# Nanobody mutations against a Methylococcaceae PE domain-containing protein

The target was a PE domain-containing protein from Methylococcaceae.

Target sequence: MNADPQQIVVLVDARTAAIEELDDSILMETAGVAMALDKLRESLDQVAAHLDNREFEKASHVGYQDVAHNFVFVQRTLAGLQTAVHQKEALISSIAEAAHAAYEDVAPHVERRMQSAVKKSGVPVTHDNLD

Starting nanobody, numbered sequentially along the chain: EVQLVESGGGLVQPGRSLTLSCAASGFSIEDQEMGWYRQAPGKQRELVAAIYDDSTWYADSVKGRFTISRDNAKNSIYLQMNSLRPEDTALYYCAIFDYTIVAPGTYRVDYYWGQGTQVTVSS

All structures and binding effects were evaluated by computation, and none was measured.

## Trial 1: A50Y + Y107W

For binding to the target, A50Y + Y107W was predicted to be detrimental. In the starting design, the first template, binder A50 lay against target M35, and binder Y107 against target R76 and A79. Both mutations added bulk and may have crowded these contacts, but the variant could not be placed reliably on the target. Neither was kept.

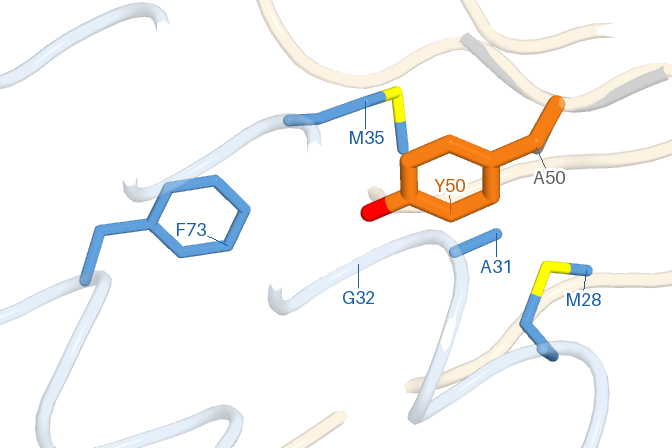
A50Y overlaid on the template's pose near target M28, A31 and M35, with the old side chain gray, the new one orange and target residues blue. Only one of the repeated predictions is pictured each time, with dashes for its possible hydrogen bonds; the text follows the consensus of the predictions, so the two can differ.

## Trial 2: E33N + Y52W

According to the model, E33N + Y52W likely diminished binding greatly. Binder E33 had touched target M28 and M35 and hydrogen-bonded to the G32 backbone, while binder Y52 rested on target M35 and F73. Tryptophan may have been too broad there, although no dependable structure emerged to show it. The template stood.

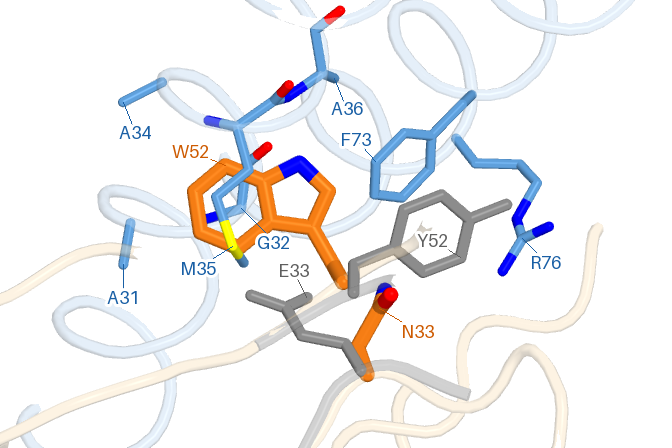
E33N + Y52W overlaid on the template's pose near target G32, M35 and F73.

## Trial 3: A50S + Y99W

Against the template, A50S + Y99W likely lost heavily on predicted binding and was dropped. Serine brought a hydroxyl to a position beside the target's nonpolar M35, and tryptophan removed the hydroxyl of binder Y99, a residue that had hydrogen-bonded to target E29. Either could have been costly, but the variant's binding geometry was uncertain.

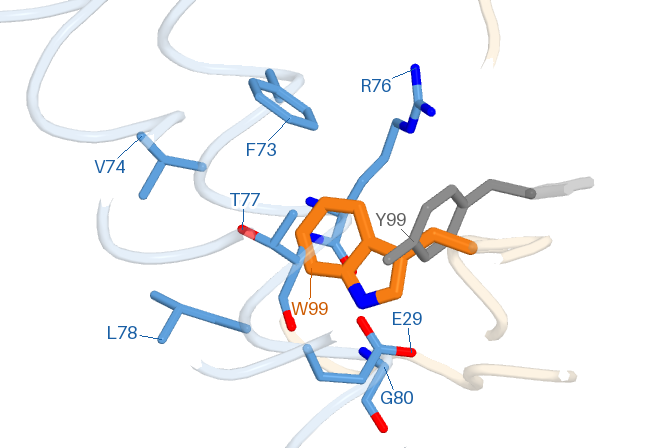
Y99W overlaid on the template's pose near target E29, R76 and T77.

## Trial 4: F97V + Y99T

With the template as the baseline, F97V + Y99T lowered predicted affinity. In the binder's third binding loop, CDR3, F97 had covered target S25, M28 and E29, and Y99 had met target E29 and R76. Two short side chains probably covered less surface than two rings, though their contacts could not be established. The pair was discarded.

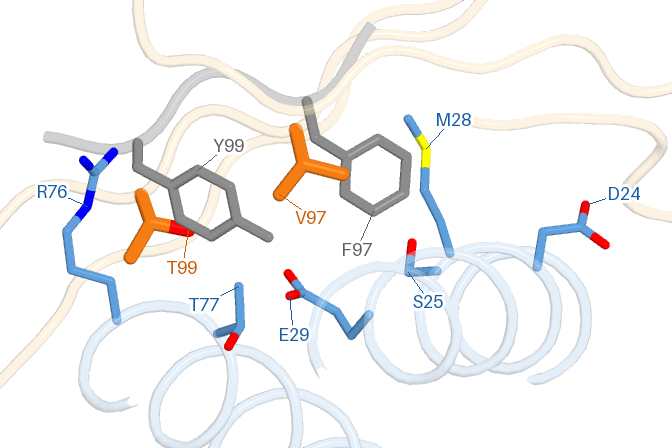
F97V + Y99T with target S25, M28, E29 and R76.

## Trial 5: F97H + Y111R

With F97H + Y111R, the modelled association seemed to improve. Binder H97 retained phenylalanine's contacts with target S25, M28 and E29 and added a hydrogen bond to E29. Binder R111 still touched target S25 and formed a salt bridge to the same glutamate. A hydrogen-bond donor and a positive charge plausibly suited this acidic patch, although their contributions could not be separated. The variant became the template.

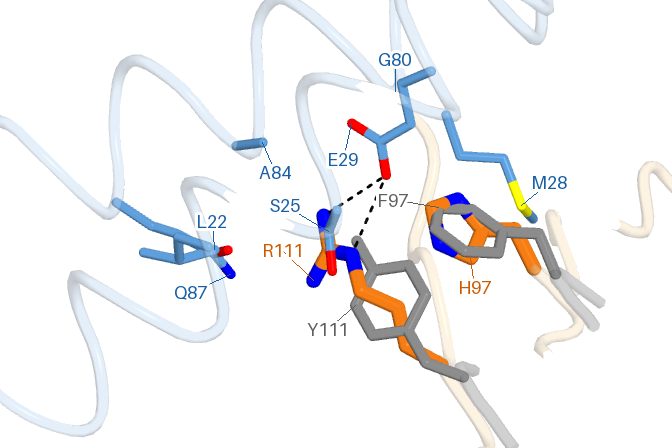
F97H + Y111R with target S25, M28 and E29.

## Trial 6: Y52V + W57L

For target binding, Y52V + W57L was computed to be strongly detrimental. In the binder's CDR2 loop, both aromatic residues had flanked target M35, with Y52 also reaching target F73 and W57 reaching target A31. The smaller, branched replacements may have left this hydrophobic patch poorly covered. No convincing complex was obtained, and the template stayed.

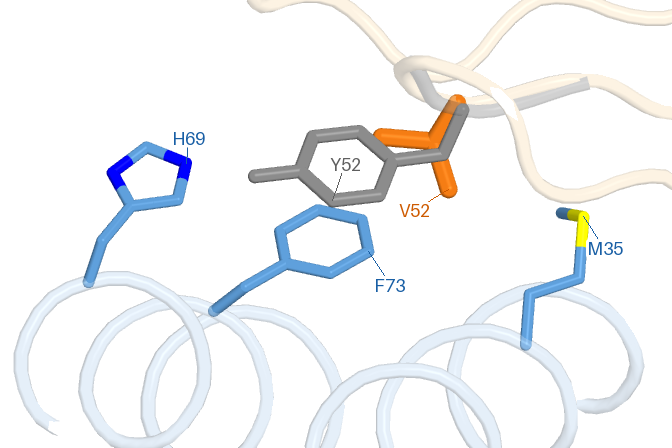
Y52V overlaid on the template's pose near target M35, H69 and F73.

## Trial 7: G35E + R111S

The model indicated that G35E + R111S likely weakened binding sharply. Serine could not preserve binder R111's salt bridge to target E29. Binder G35 had only grazed target M28, and glutamate would have added bulk and negative charge near an already acidic helix. Without a trustworthy structure, both explanations remained tentative. Neither mutation was retained.

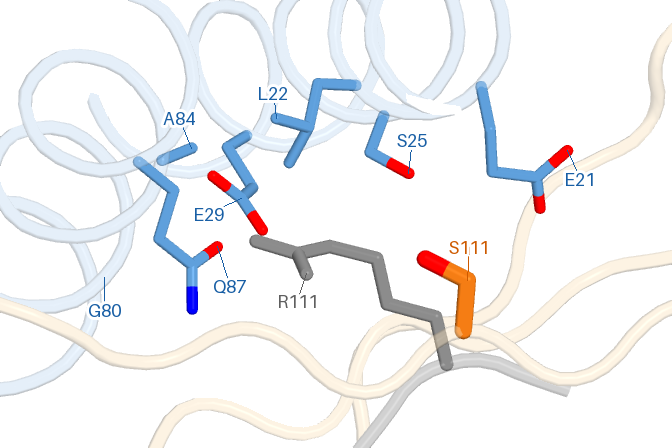
R111S overlaid on the template's pose near target S25, E29 and Q87.

## Trial 8: Y52L + R111F

Compared with the template, Y52L + R111F likely lost by a wide margin on modelled binding and was set aside. Phenylalanine offered no charge to pair with target E29, and leucine may not have spanned target M35 and F73 as binder Y52 had. The variant's own contacts were unresolved.

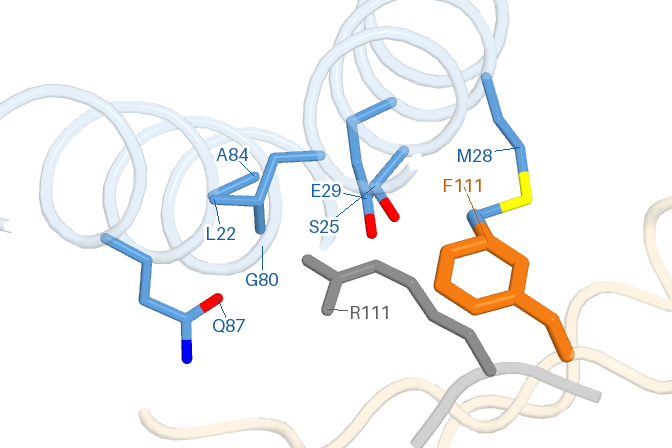
R111F with target S25, E29 and Q87.

## Trial 9: Q32W + G35M

Relative to the template, Q32W + G35M greatly lowered expected affinity. In the binder's CDR1 loop, Q32 had made no lasting target contact and G35 had only brushed target M28, so lost contacts did not explain the result. The larger side chains may have obstructed the approach or distorted the loop, but their placement was uncertain. Both were dropped.

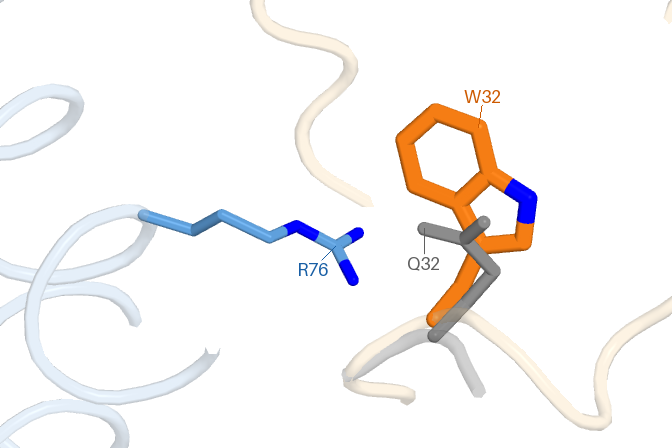
Q32W overlaid on the template's pose near target R76.

## Trial 10: E33L

With E33L, the predicted association seemed to strengthen. Binder E33 had touched target M28 and M35 and hydrogen-bonded to the G32 backbone. Leucine gave up that bond and settled against target M28, E29 and G32, while binder Y52 lost its contact with target M35. A nonpolar side chain probably suited this spot because it avoided burying a negative charge near the target's glutamate. E33L joined the template.

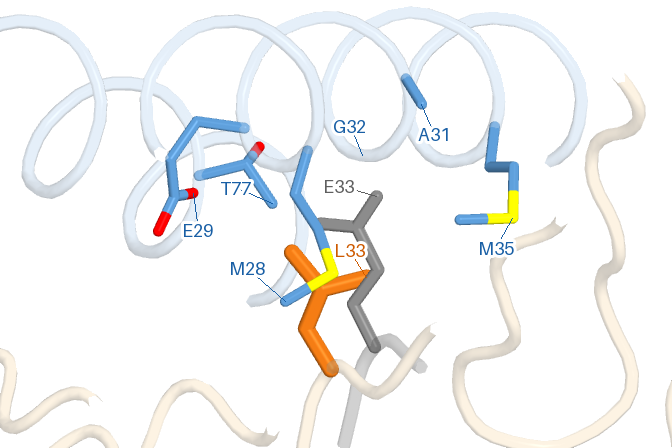
E33L with target M28, E29, G32 and M35.

## Trial 11: W57M + Y99T

For binding to the target, W57M + Y99T was predicted to be roughly neutral. Binder M57 kept tryptophan's contacts with target A31 and M35. Binder T99 lost target E29 but stayed against target R76 and gained a backbone hydrogen bond to it, while binder Y52 lost the bond it had by then formed to that arginine. Gains and losses may have cancelled, and the template was unchanged.

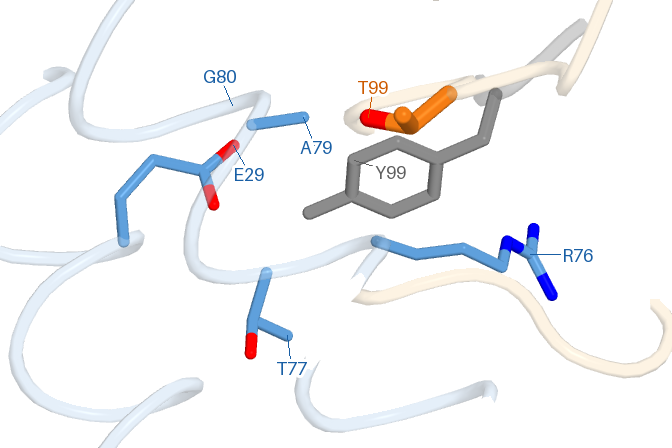
Y99T with target E29, R76 and T77.

## Trial 12: I51V + Y107F

By the model's account, I51V + Y107F likely had no appreciable effect on binding. Binder V51, like isoleucine, only skimmed target M35. Binder F107 met target Q75, R76 and A79 just as tyrosine had, suggesting that the hydroxyl was dispensable. Neither mutation was carried forward.

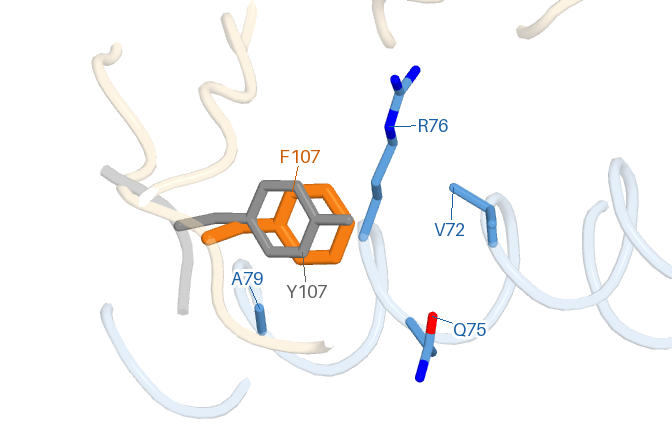
Y107F with target Q75, R76 and A79.

## Trial 13: Y52F

Against the template, Y52F likely tied on predicted binding. Removing the hydroxyl cost the hydrogen bond to target R76, but the ring stayed on target F73 and picked up M35 and T77. Extra packing apparently offset the lost polar contact. The template kept Y52.

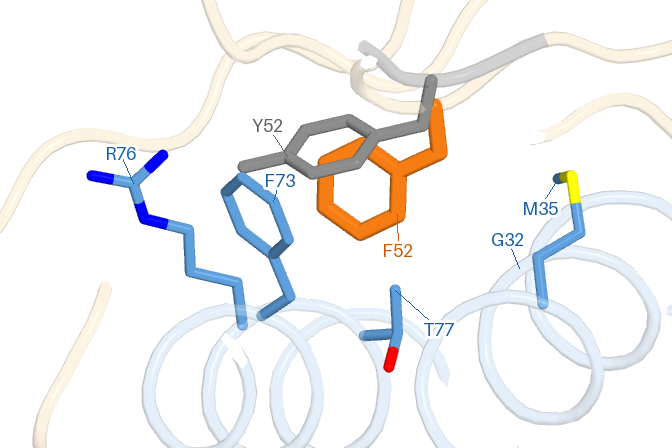
Y52F with target M35, F73, R76 and T77.

## Trial 14: D53G + R111H

Taking the template as the baseline, D53G + R111H reduced computed affinity. Binder D53 had hydrogen-bonded to target H69, whereas glycine made no persistent contact. Binder R111, by now hydrogen-bonded to target S25 and Q87 instead of pairing with E29, gave way to a shorter histidine that kept only the S25 bond. Either loss could have mattered, and the pair was rejected.

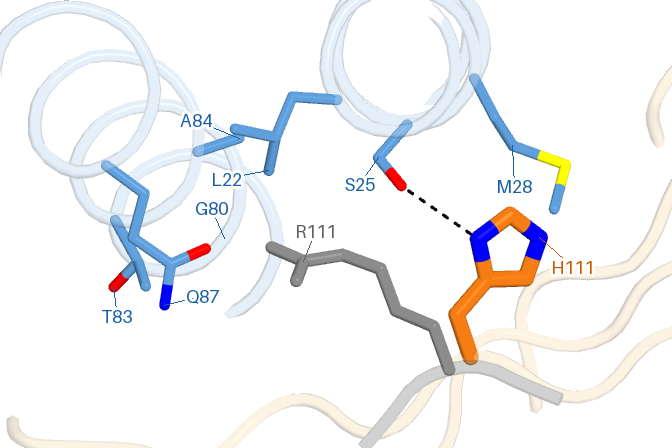
R111H with target S25 and Q87.

## Trial 15: A50Y + I96F

With A50Y + I96F, the modelled association seemed to deteriorate severely. Binder A50 had lightly touched target A31 and M35, and binder I96 had scarcely reached target M28. As in trial 1, a variant carrying Y50 had no reliable placement, hinting at limited room, although a second mutation was present both times. The template remained.

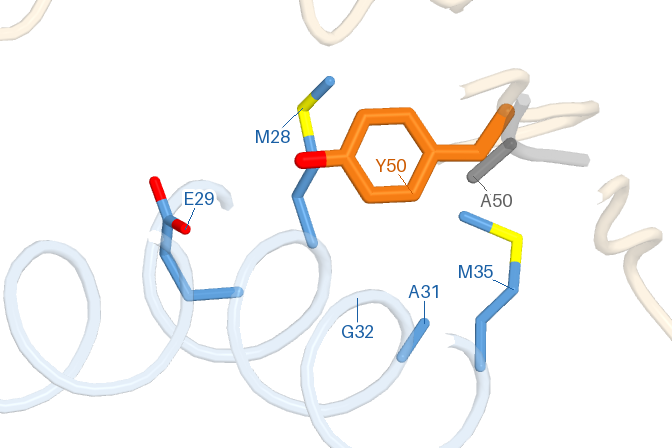
A50Y with target A31, G32 and M35.

## Trial 16: I96W

For target binding, I96W was predicted to be detrimental. Tryptophan made no stable contact in place of isoleucine's marginal one with target M28. Elsewhere, binder Y99 gained contact with target G80, and binder W113 lost target D24. The added bulk may therefore have acted indirectly, by shifting CDR3 and the adjoining framework. I96 was retained.

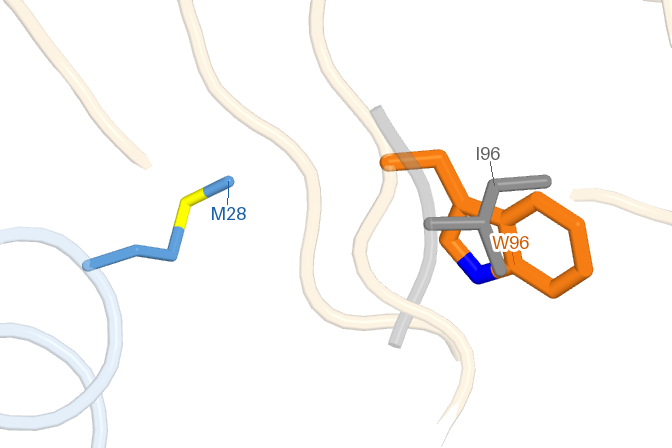
I96W with target M28.

## Trial 17: Y52M + W57F

According to the model, Y52M + W57F likely enhanced binding. Binder M52 gave up tyrosine's hydrogen bond to target R76 but nestled against target G32, A36, F73 and T77, while binder F57 preserved the contacts with target A31 and M35. Binder D31 and D53 also gained target F73, and binder Y99 gained target T77, though binder S55 left target K39. Flexible methionine may have fitted between the helices more closely than a rigid ring, but neither mutation was tested alone. Both entered the template.

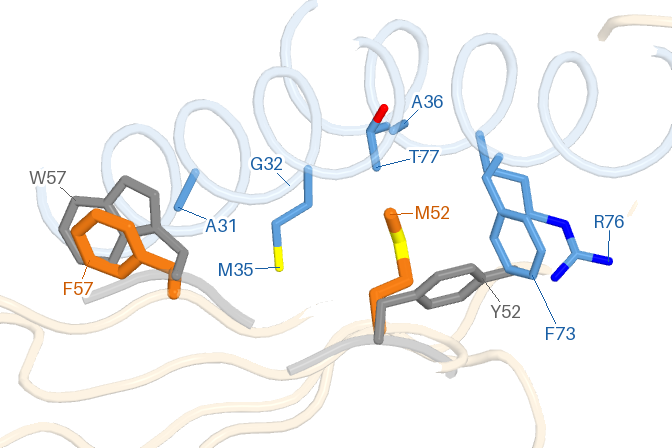
Y52M + W57F with target A31, G32, M35, A36, F73 and T77.

## Trial 18: L33Y + R111N

Against the template, L33Y + R111N likely lost badly on predicted binding. Tyrosine may have overfilled the space that binder L33 occupied beside target M28, E29 and G32. Asparagine was probably too short to reproduce binder R111's hydrogen bond to target Q87. The complex was too uncertain to confirm either idea, and the template stood.

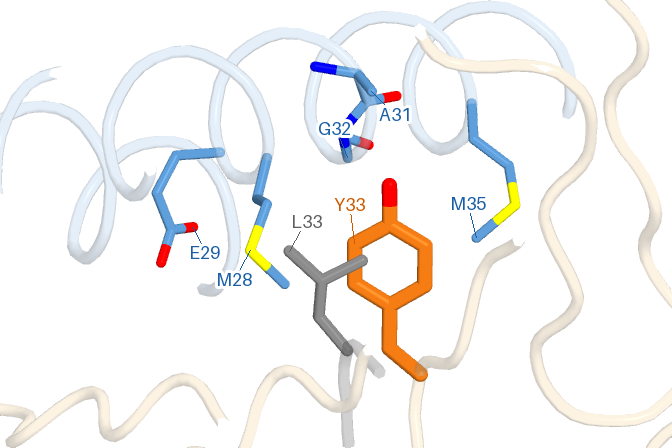
L33Y with target M28, E29 and G32.

## The best design and what the target favored

The best design carried E33L + Y52M + W57F + F97H + Y111R. It was predicted to bind far better than the start, with moderate confidence in the modelled interface.

Final sequence: EVQLVESGGGLVQPGRSLTLSCAASGFSIEDQLMGWYRQAPGKQRELVAAIMDDSTFYADSVKGRFTISRDNAKNSIYLQMNSLRPEDTALYYCAIHDYTIVAPGTYRVDRYWGQGTQVTVSS

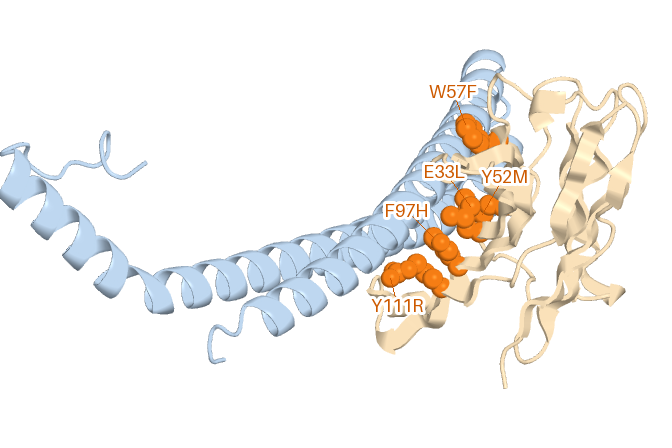
The whole final complex, with the target pale blue, the binder pale orange and side chains that differ from the start as orange spheres.

The predictions favored nonpolar side chains of moderate size over the target surface formed by M28, A31, G32, M35, A36 and F73. On the binder, this meant leucine at 33 and the combination of methionine at 52 with phenylalanine at 57.

Around that surface, they favored polar partners with enough reach. Binder H97 and Y99 hydrogen-bonded to target E29, binder R111 to target Q87, and binder D53 to target H69. Salt bridges joined binder R45 to target D24 and binder D54 to target K39, and the binder's framework residues Y37, L47 and W113 lined the target helix from E21 to M28, although these five positions were never varied. Binder position 107 accepted either tyrosine or phenylalanine against target Q75, R76 and A79.

The predictions disfavored tryptophan at binder position 96. On the weaker evidence of paired mutations, they also argued against enlarging binder G35 or A50, putting tyrosine at 33, using tryptophan or branched aliphatic residues at 52, and replacing R111.